The target was an HTH HARE-type domain-containing protein from Planctomycetes bacterium ADurb.Bin126.

Target sequence: MPTDPAVVDKLEQLAAAIAGYADPRRASDEWKQVYKLLQKTDLPSAQIAGAVGMRDPARLAGAIEAIRTPVEAPPPVEPPNADVCRKAFQAFRKRLELTTLDEESTLGHGPLSKGAGHAVAAIVPPNEWPEPVWQELVRQGKLRHIGRGFYALAK

Starting minibinder sequence: GYIYIKMLDGVIEVPKEYKKELKKLLKILKKIRKYLLILVEKYGFKNAHYVPEVGFFIDGIEEALENN

Predicted structure:
């Protein structure tokens, strides 16, 4: 997935101009142009934010080098480890159970207090695991994504 | 009278009588940028674009205050 050579050439010109400042962080107009150009590349947004947010010439040089290298297909993103997913699912179920008990103790003031036998259907999952773990559990058919970070048991 | 703050893609107009509020805002924005960078680099915060964009807002305010 090749980046336009003109983008790379302009980034190198801007990097050289930035290096010409006594304090590279003061090259605000150059960093704005760098930011706009880097957004046209396939660099991860965190790498762009680190280089431009810190205004770090070394990070910019590394970003340009990464762009020059043709992007080989990245290694396939491996699904989260099965043990990790199992532990996450167990924690989700426990949190769902505890949330259900807590709602019932509030005498029907919870968001799921509608009728006899109603249980909490969806929660925000424990934050000890990253989003790819919860997405993998959805792919496995164990969870269902409801929206806005809420998940439910698939059944 | 207005203070003109250059942004990434535009200009914000702020009446000159709010200069003290801009100085307070500047201090807050610098703290926000600091914590956003920590979230991005250490904890994988997915909205990384806020770091450089808050930085540009900070620059605009500093330049405007120097000129007014």
């Amino acid at each position: 997935m090749p980046t336009d050579p003109a983008v790379v050439d302009k980034l190198e010109q801007l990097a050289a101009a930035i290096a010409g400042y006594a304090d590279p962080r003061r090259a605000s107009d150059e960093w704005k142009q760098v930011y706009k150009l880097l957004q046209k590349t396939d660099l991860p947004s965190a790498q762009i934010a680190g280089a431009v947010g810190m205004r770090d010439p070394a990070r910019l040089a590394g970003a340009i080098e990464a762009i020059r290298t043709p992007v080989e297909a990245p290694p396939p993103v491996e699904p989260p480890n099965a043990d990790v997913c199992r532990k996450a699912f167990q924690a989700f179920r426990k949190r769902l159970e505890l949330t259900t008990l807590d709602e019932e103790s509030t005498l029907g003031h919870g968001p799921l207090s509608k009728g006899a036998g109603h249980a909490v259907a969806a929660i925000v999952p424990p934050n000890e695991w990253p989003e790819p773990v919860w997405q993998e559990l959805v792919r496995q058919g164990k969870l269902r994504h409801i929206g806005r970070g809420f998940y439910a048991l698939a059944k | 009278g207005y203070i003109y703050i250059k942004m990434l893609d535009g200009v914000i107009e702020v009446p000159k009588e709010y200069k003290k509020e801009l100085k307070k805002l500047l201090k807050i924005l610098k703290k926000i940028r600091k914590y956003l960078l920590i979230l991005v680099e250490k904890y994988g915060f997915k909205n990384a674009h806020y770091v450089p964009e808050v930085g540009f807002f900070i620059d605009g305010i500093e330049e405007a205050l120097e000129n007014n």

All structures and outcomes described here were computed by a structure prediction model, and real binding may differ.

## Variant 1: Leu8→Phe + Pro52→Gly

In the starting binder, loop residue Leu8 lay against target Lys32, Tyr35 and Lys36, while Pro52 in helix 2 met target Tyr35, Ala49 and Val52. Replacing both was predicted to impair binding. The variant could not be placed reliably on the target. Glycine may have cost nonpolar contact and loosened the helix, but neither replacement was tested alone.

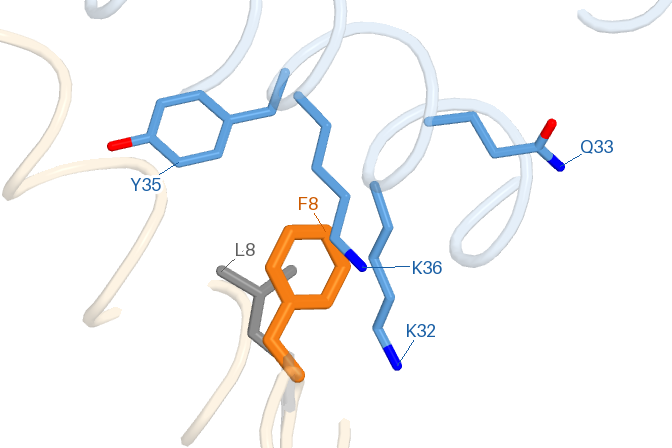
Leu8→Phe overlaid on the earlier pose beside target Lys32, Gln33, Tyr35 and Lys36, with the old side chain gray, the new one orange and target residues blue. In every panel, a dashed line is a polar contact in that particular model; the description keeps to bonds found in a majority of the models.

## Variant 2: Pro52→Lys

Lysine replaced the proline that rested on target Tyr35, Ala49 and Val52. The variant was inferior to the starting design by the score. Its binding geometry was uncertain, but a long, charged side chain was probably ill suited to this largely nonpolar patch.

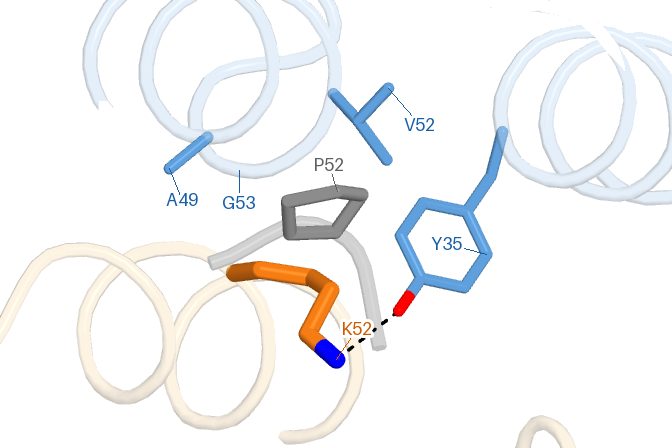
Pro52→Lys with target Tyr35, Ala49, Val52 and Gly53.

## Variant 3: Asp9→Glu

Binder Asp9, a loop residue salt-bridged to target Lys36, was lengthened by one methylene group. Predicted binding was essentially unchanged, and the starting design remained the running best. Glutamate kept the bridge, suggesting that either acid could reach the lysine. An additional bridge from binder Glu66 to target Arg26 brought no evident advantage.

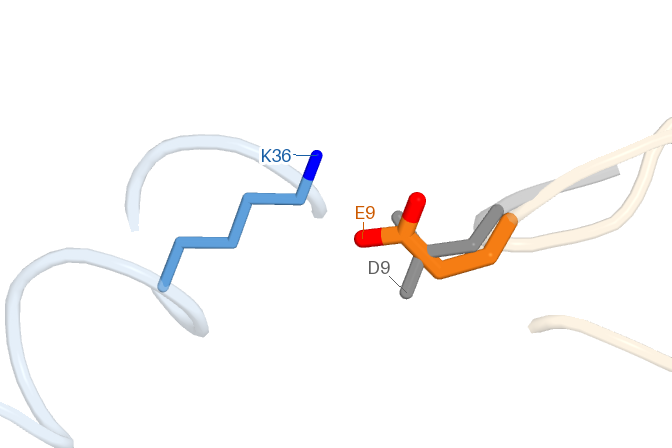
Asp9→Glu beside target Lys36, with the earlier binder overlaid on the new pose.

## Variant 4: Asp9→Leu + Glu53→Met

Nonpolar residues replaced two binder acids: Asp9, paired with target Lys36, and Glu53 in helix 2, hydrogen-bonded to target Tyr35. The predicted effect was roughly neutral, and neither replacement was kept. Neither new side chain held a consistent contact. The binder shifted, releasing its Leu8 but gaining contacts that included Arg33 with target Met54 and Val51 with target Ala49, which may have offset the losses.

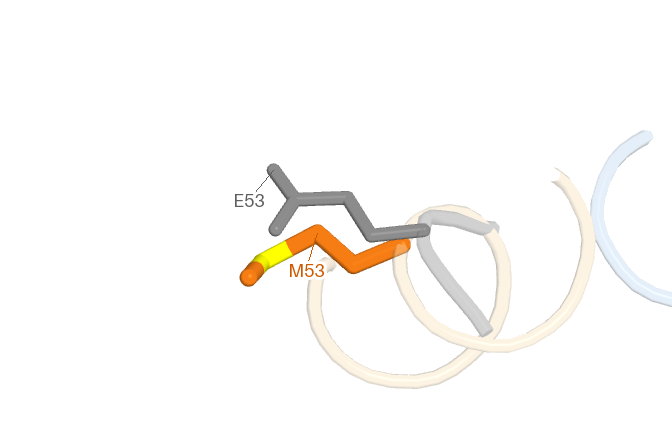
Glu53→Met with the earlier binder overlaid on the new pose and no target residue near enough to draw.

## Variant 5: Phe56→Glu

Phe56 in binder helix 2, whose ring touched target Trp31, Lys32, Tyr35 and Val52, became glutamate. By the score, this variant was comparable to the running best and did not displace it. The glutamate only grazed target Lys32 and Arg55. Repositioning may have compensated, since binder Arg33 and Val51 again reached target Met54 and Ala49, and binder Glu62 paired with target Arg25.

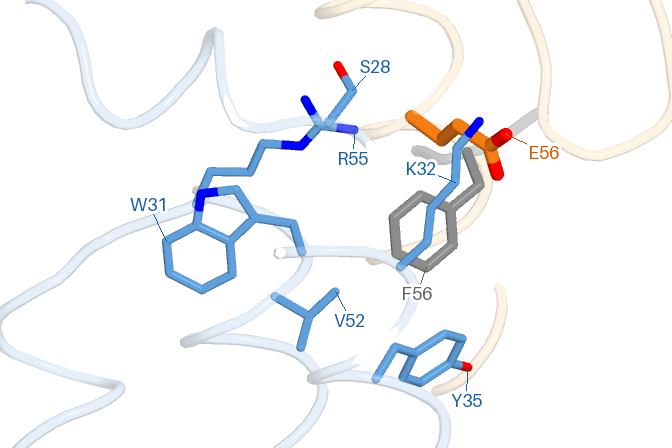
Phe56→Glu among target Ser28, Trp31, Lys32, Tyr35, Val52 and Arg55.

## Variant 6: Asp59→Asn

Asp59 in binder helix 2 formed a hydrogen bond with target Ser28 and a salt bridge with target Arg55. Its replacement by the neutral amide was predicted to improve binding, and the variant became the running best.

Asn59 lay along target Arg55 and hydrogen-bonded to it. In a shifted pose, binder Met7 gained a backbone hydrogen bond to target Lys32, binder Arg33 and Val51 met target Met54 and Ala49, and binder Glu53 left target Tyr35. The benefit may have come from this overall reseating, which apparently outweighed the lost charge pair.

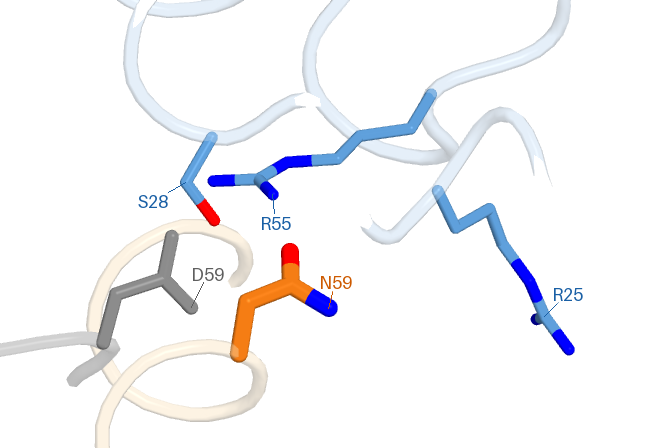
Asp59→Asn with target Arg25, Ser28 and Arg55.

## Variant 7: Val51→Ser

Serine replaced Val51 of binder helix 2, which now rested on target Ala49. The predicted effect was strongly negative, and no dependable pose emerged. A small hydroxyl-bearing side chain probably could not reproduce valine's hydrophobic contact with the alanine methyl group.

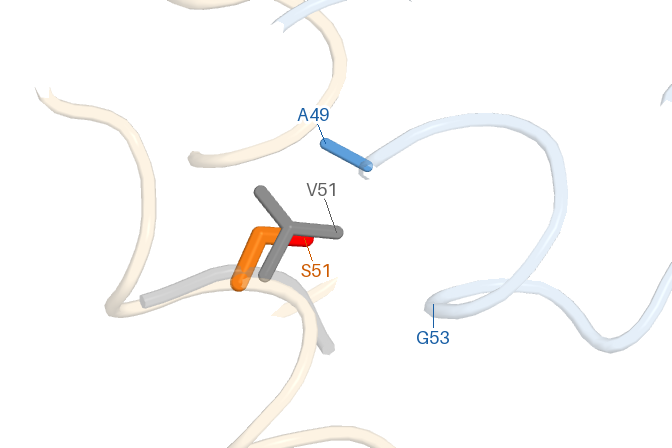
Val51→Ser overlaid on the earlier pose, near target Ala49 and Gly53.

## Variant 8: Pro52→Ile

Binder Pro52, still against target Tyr35, Ala49 and Val52, was replaced with isoleucine. This variant was far superior by the score and was carried forward.

Isoleucine touched the same residues, so the gain plausibly reflected fuller coverage of the nonpolar patch or a more regular helix backbone. Elsewhere, binder Leu37 reached target Gly50, binder Glu62 paired with target Arg26, and binder Phe56 exchanged target Tyr35 for Arg55. Binder Leu8 lost its contact with target Lys32.

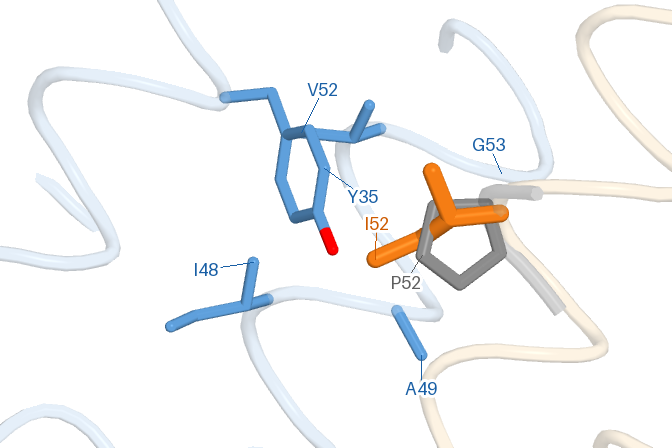
Pro52→Ile among target Tyr35, Ile48, Ala49, Val52 and Gly53.

## Variant 9: Leu37→Ala + Glu41→Val

Both replacements fell in binder helix 1, where Leu37 covered target Ala49, Gly50 and Met54, and Glu41 formed a salt bridge with target Arg59. Together they were predicted to impair binding severely. The model found no trustworthy arrangement of the complex. Removing nonpolar bulk and a charge pair probably undermined this helix's hold, although the share due to each was unresolved.

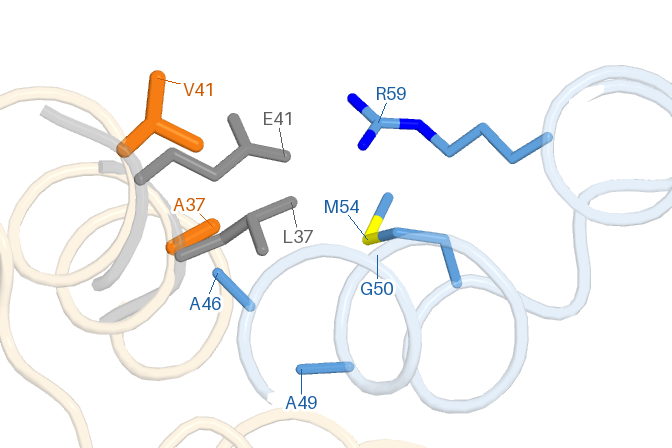
Leu37→Ala + Glu41→Val overlaid on the earlier pose, with target Ala46, Ala49, Gly50, Met54 and Arg59.

## Variant 10: Ala48→Thr + Asn59→Tyr

Two residues of binder helix 2 were enlarged: Ala48, which touched target Ser45, and Asn59, which lay against target Arg55. The predicted effect was positive, and both replacements joined Ile52 in the running best.

Threonine kept the contact with target Ser45. Tyrosine spread across target Arg25, Met54 and Arg55 and hydrogen-bonded to the Met54 backbone, while binder Leu37 lost target Gly50. Aromatic rings sit well against arginine and methionine, making tyrosine a plausible source of the gain, but the paired change could not establish this.

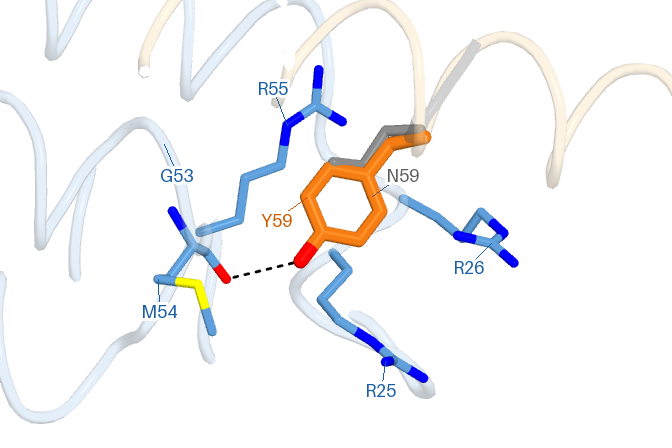
Asn59→Tyr with target Arg25, Arg26, Gly53, Met54 and Arg55.

## Variant 11: Leu37→Gly

This replacement removed the helix 1 leucine side chain that leaned on target Met54. The result was markedly inferior by the score. Glycine made no lasting target contact, and a new hydrogen bond from binder Glu63 to target Ser28 did not compensate. As in variant 9, nonpolar bulk appeared important here, though glycine may also have destabilized the helix.

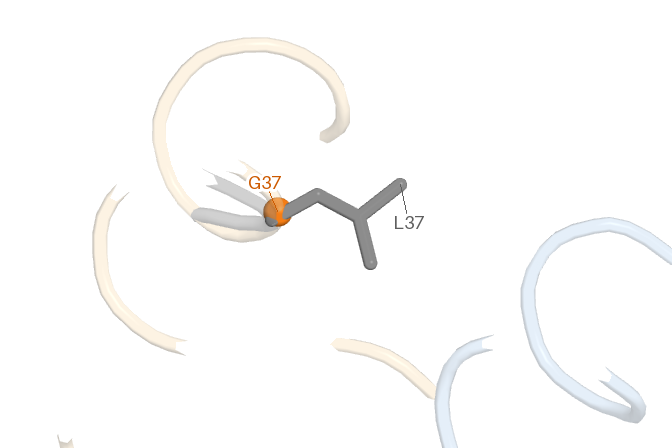
Leu37→Gly with the earlier binder overlaid on the new pose and no target residue within drawing range.

## Variant 12: Val40→Leu

Val40 in binder helix 1, in contact with target Ala46, gave way to the longer leucine. The replacement was predicted to impair binding. Leucine still touched Ala46, and binder Leu8 and Leu37 gained contacts, but binder Glu41 lost its bridge to target Arg59 and binder Ile52 left target Ala49. The extra bulk may have disturbed a closely fitted region.

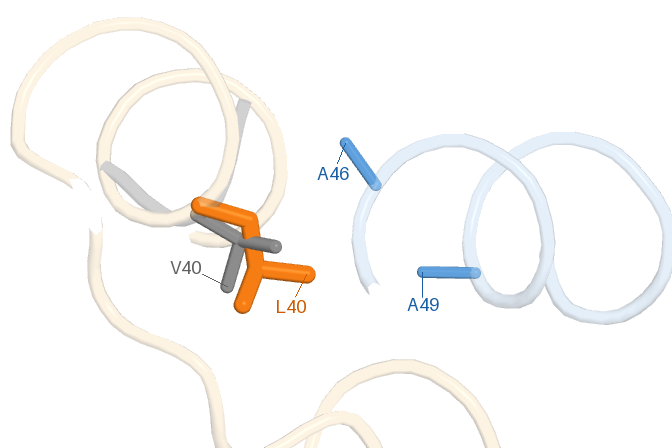
Val40→Leu near target Ala46 and Ala49, with the earlier binder overlaid on the new pose.

## Variant 13: Tyr59→Trp

Tryptophan replaced the binder tyrosine that spanned target Arg25, Met54 and Arg55. A large negative effect was predicted. The new ring retained both arginines but lost the contact and backbone hydrogen bond with Met54, and binder Glu63 parted from target Arg26. The fused ring system was probably too large to settle where tyrosine had.

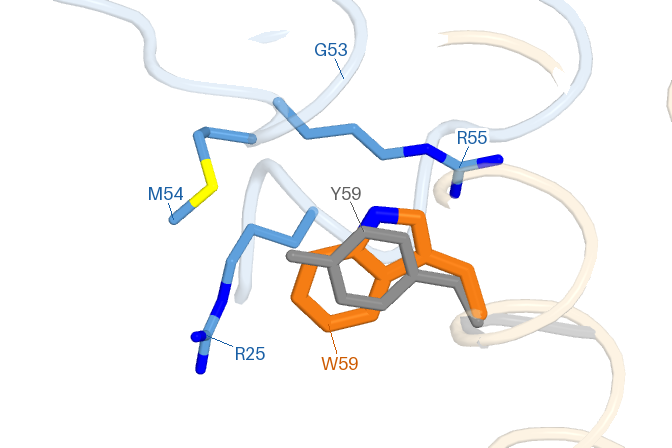
Tyr59→Trp beside target Arg25, Gly53, Met54 and Arg55, with the earlier binder overlaid on the new pose.

## Variant 14: Arg33→Ile + Phe56→Tyr

Arg33 in binder helix 1 touched target Met54 and hydrogen-bonded to the backbone of target Gly53, while binder Phe56 met target Trp31, Lys32 and Arg55. With both replaced, the design was inferior by the score.

Isoleucine kept the methionine contact without the hydrogen bond. Tyrosine bonded to the backbone of target Ser28 and Lys32 but left target Trp31. Either loss could have mattered, and a new salt bridge from binder Asp9 to target Lys32 did not make up the difference.

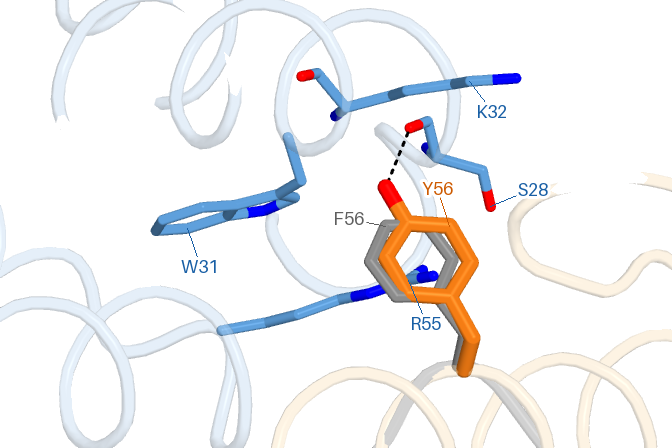
Phe56→Tyr among target Ser28, Trp31, Lys32 and Arg55, with the earlier binder overlaid on the new pose.

## Variant 15: Thr48→Asp + Ile52→Pro

Binder Thr48, beside target Ser45, became aspartate, and binder Ile52, on target Tyr35, Ala49 and Val52, reverted to proline. The predicted effect was negative. Proline kept the same partners, and aspartate added hydrogen bonds to target Ser45 and the Ala46 backbone, so the contacts did not explain the decline. Variant 8 pointed to the loss of isoleucine, without excluding a cost from aspartate.

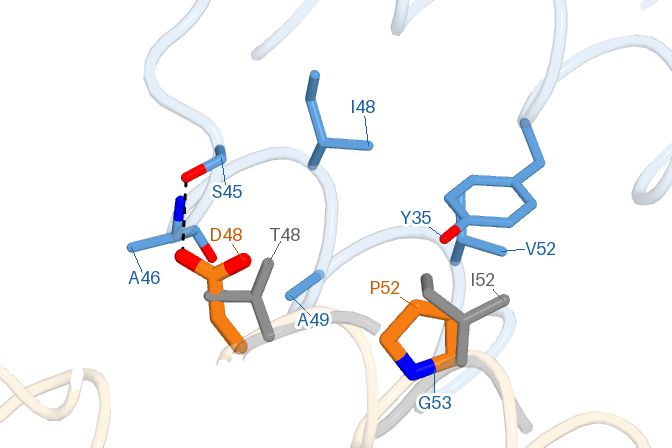
Thr48→Asp + Ile52→Pro with target residues including Tyr35, Ser45, Ala46, Ala49 and Val52.

## Variant 16: Glu62→Lys

The charge of Glu62, a binder helix 2 residue salt-bridged to target Arg26, was reversed. This was predicted to impair binding. The lysine sat near target Arg25, and binder Tyr59 lost its hold on target Met54. Repulsion from the arginine-rich surface was the likely cause.

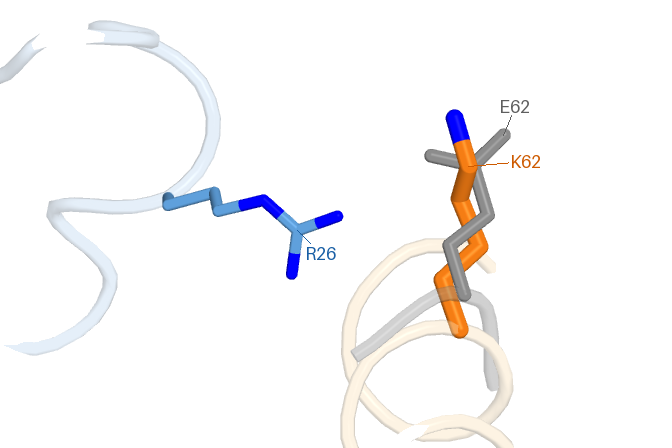
Glu62→Lys with target Arg26.

## Variant 17: Phe56→Asn

Asparagine replaced the binder ring lying against target Trp31, Lys32 and Arg55. By the score, the variant was inferior to the running best. Asparagine offered only a hydrogen bond to target Arg55, and binder Leu8 left target Tyr35. The ring's broad contact seemed useful in this pose, whereas its loss in variant 5 may have been tolerated because that earlier binder shifted and found other contacts.

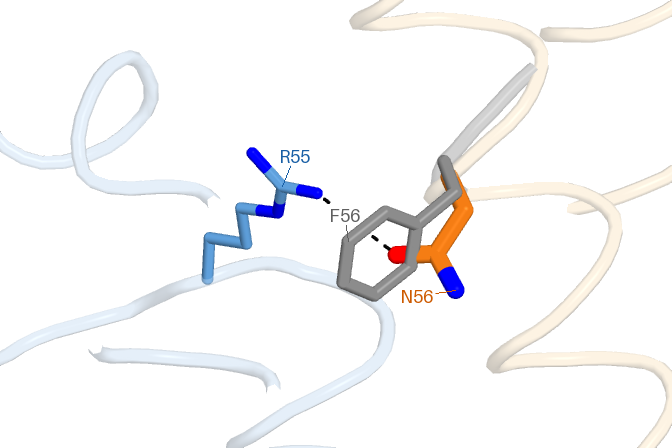
Phe56→Asn beside target Arg55, with the earlier binder overlaid on the new pose.

## Variant 18: Tyr59→Phe

This replacement removed the hydroxyl from binder Tyr59, which touched target Arg25, Met54 and Arg55 and bonded to the Met54 backbone. Little change in binding was predicted, and tyrosine was retained. Phenylalanine kept the same neighbours without the hydrogen bond, suggesting that the fit of the ring mattered more than its hydroxyl.

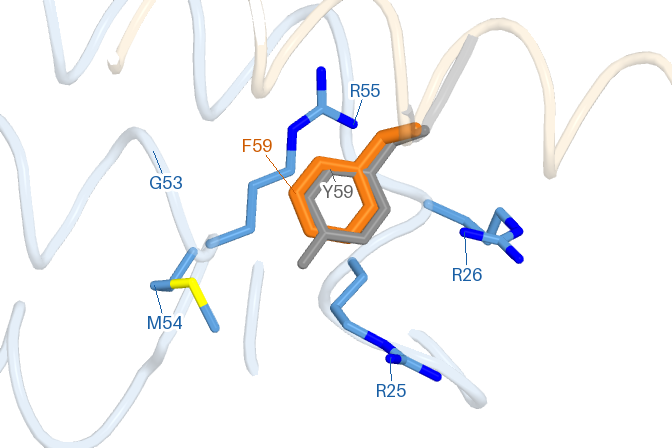
Tyr59→Phe with target Arg25, Arg26, Gly53, Met54 and Arg55.

## The final design and the target's preferences

The best design overall was variant 10, which differed from the start by Ala48→Thr + Pro52→Ile + Asp59→Tyr. It was far superior to the starting design by the score, and its interface was predicted with confidence.

Final sequence: GYIYIKMLDGVIEVPKEYKKELKKLLKILKKIRKYLLILVEKYGFKNTHYVIEVGFFIYGIEEALENN

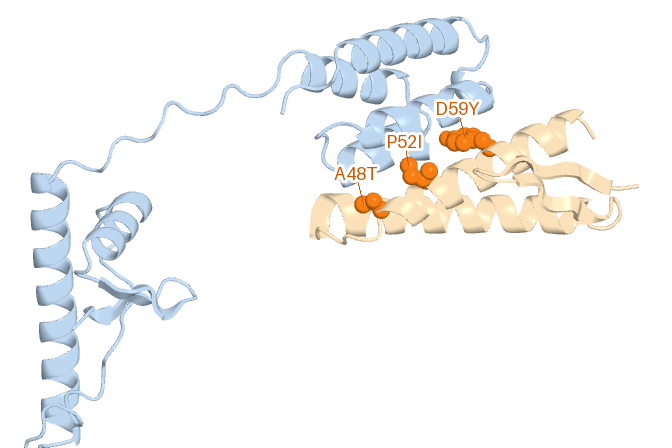
The final complex, with the target pale blue, the binder pale orange and the side chains that differ from the start shown as orange spheres.

The predictions favored a hydrophobic centre built from both binder helices. Isoleucine at binder position 52, against target Tyr35, Ala49 and Val52, gave the clearest single gain. It was supported by binder Val51 on target Ala49, binder Leu37 on target Met54, and a compact valine at position 40 facing target Ala46. Threonine was accommodated at binder position 48, but its contribution was never isolated.

Further along binder helix 2, the predictions favored phenylalanine at 56 against target Trp31, Lys32 and Arg55, a single aromatic ring at 59 across target Arg25, Met54 and Arg55, and an acid at 62 facing target Arg26. Binder Arg33 and Glu41 supplied polar links to target Gly53 and Arg59, although each was replaced only alongside another residue. The binder changes to avoid, according to the model, were shrinking 37, placing a small polar residue at 51 or 56, introducing positive charge at 52 or 62, and adding bulk beyond valine at 40 or tyrosine at 59.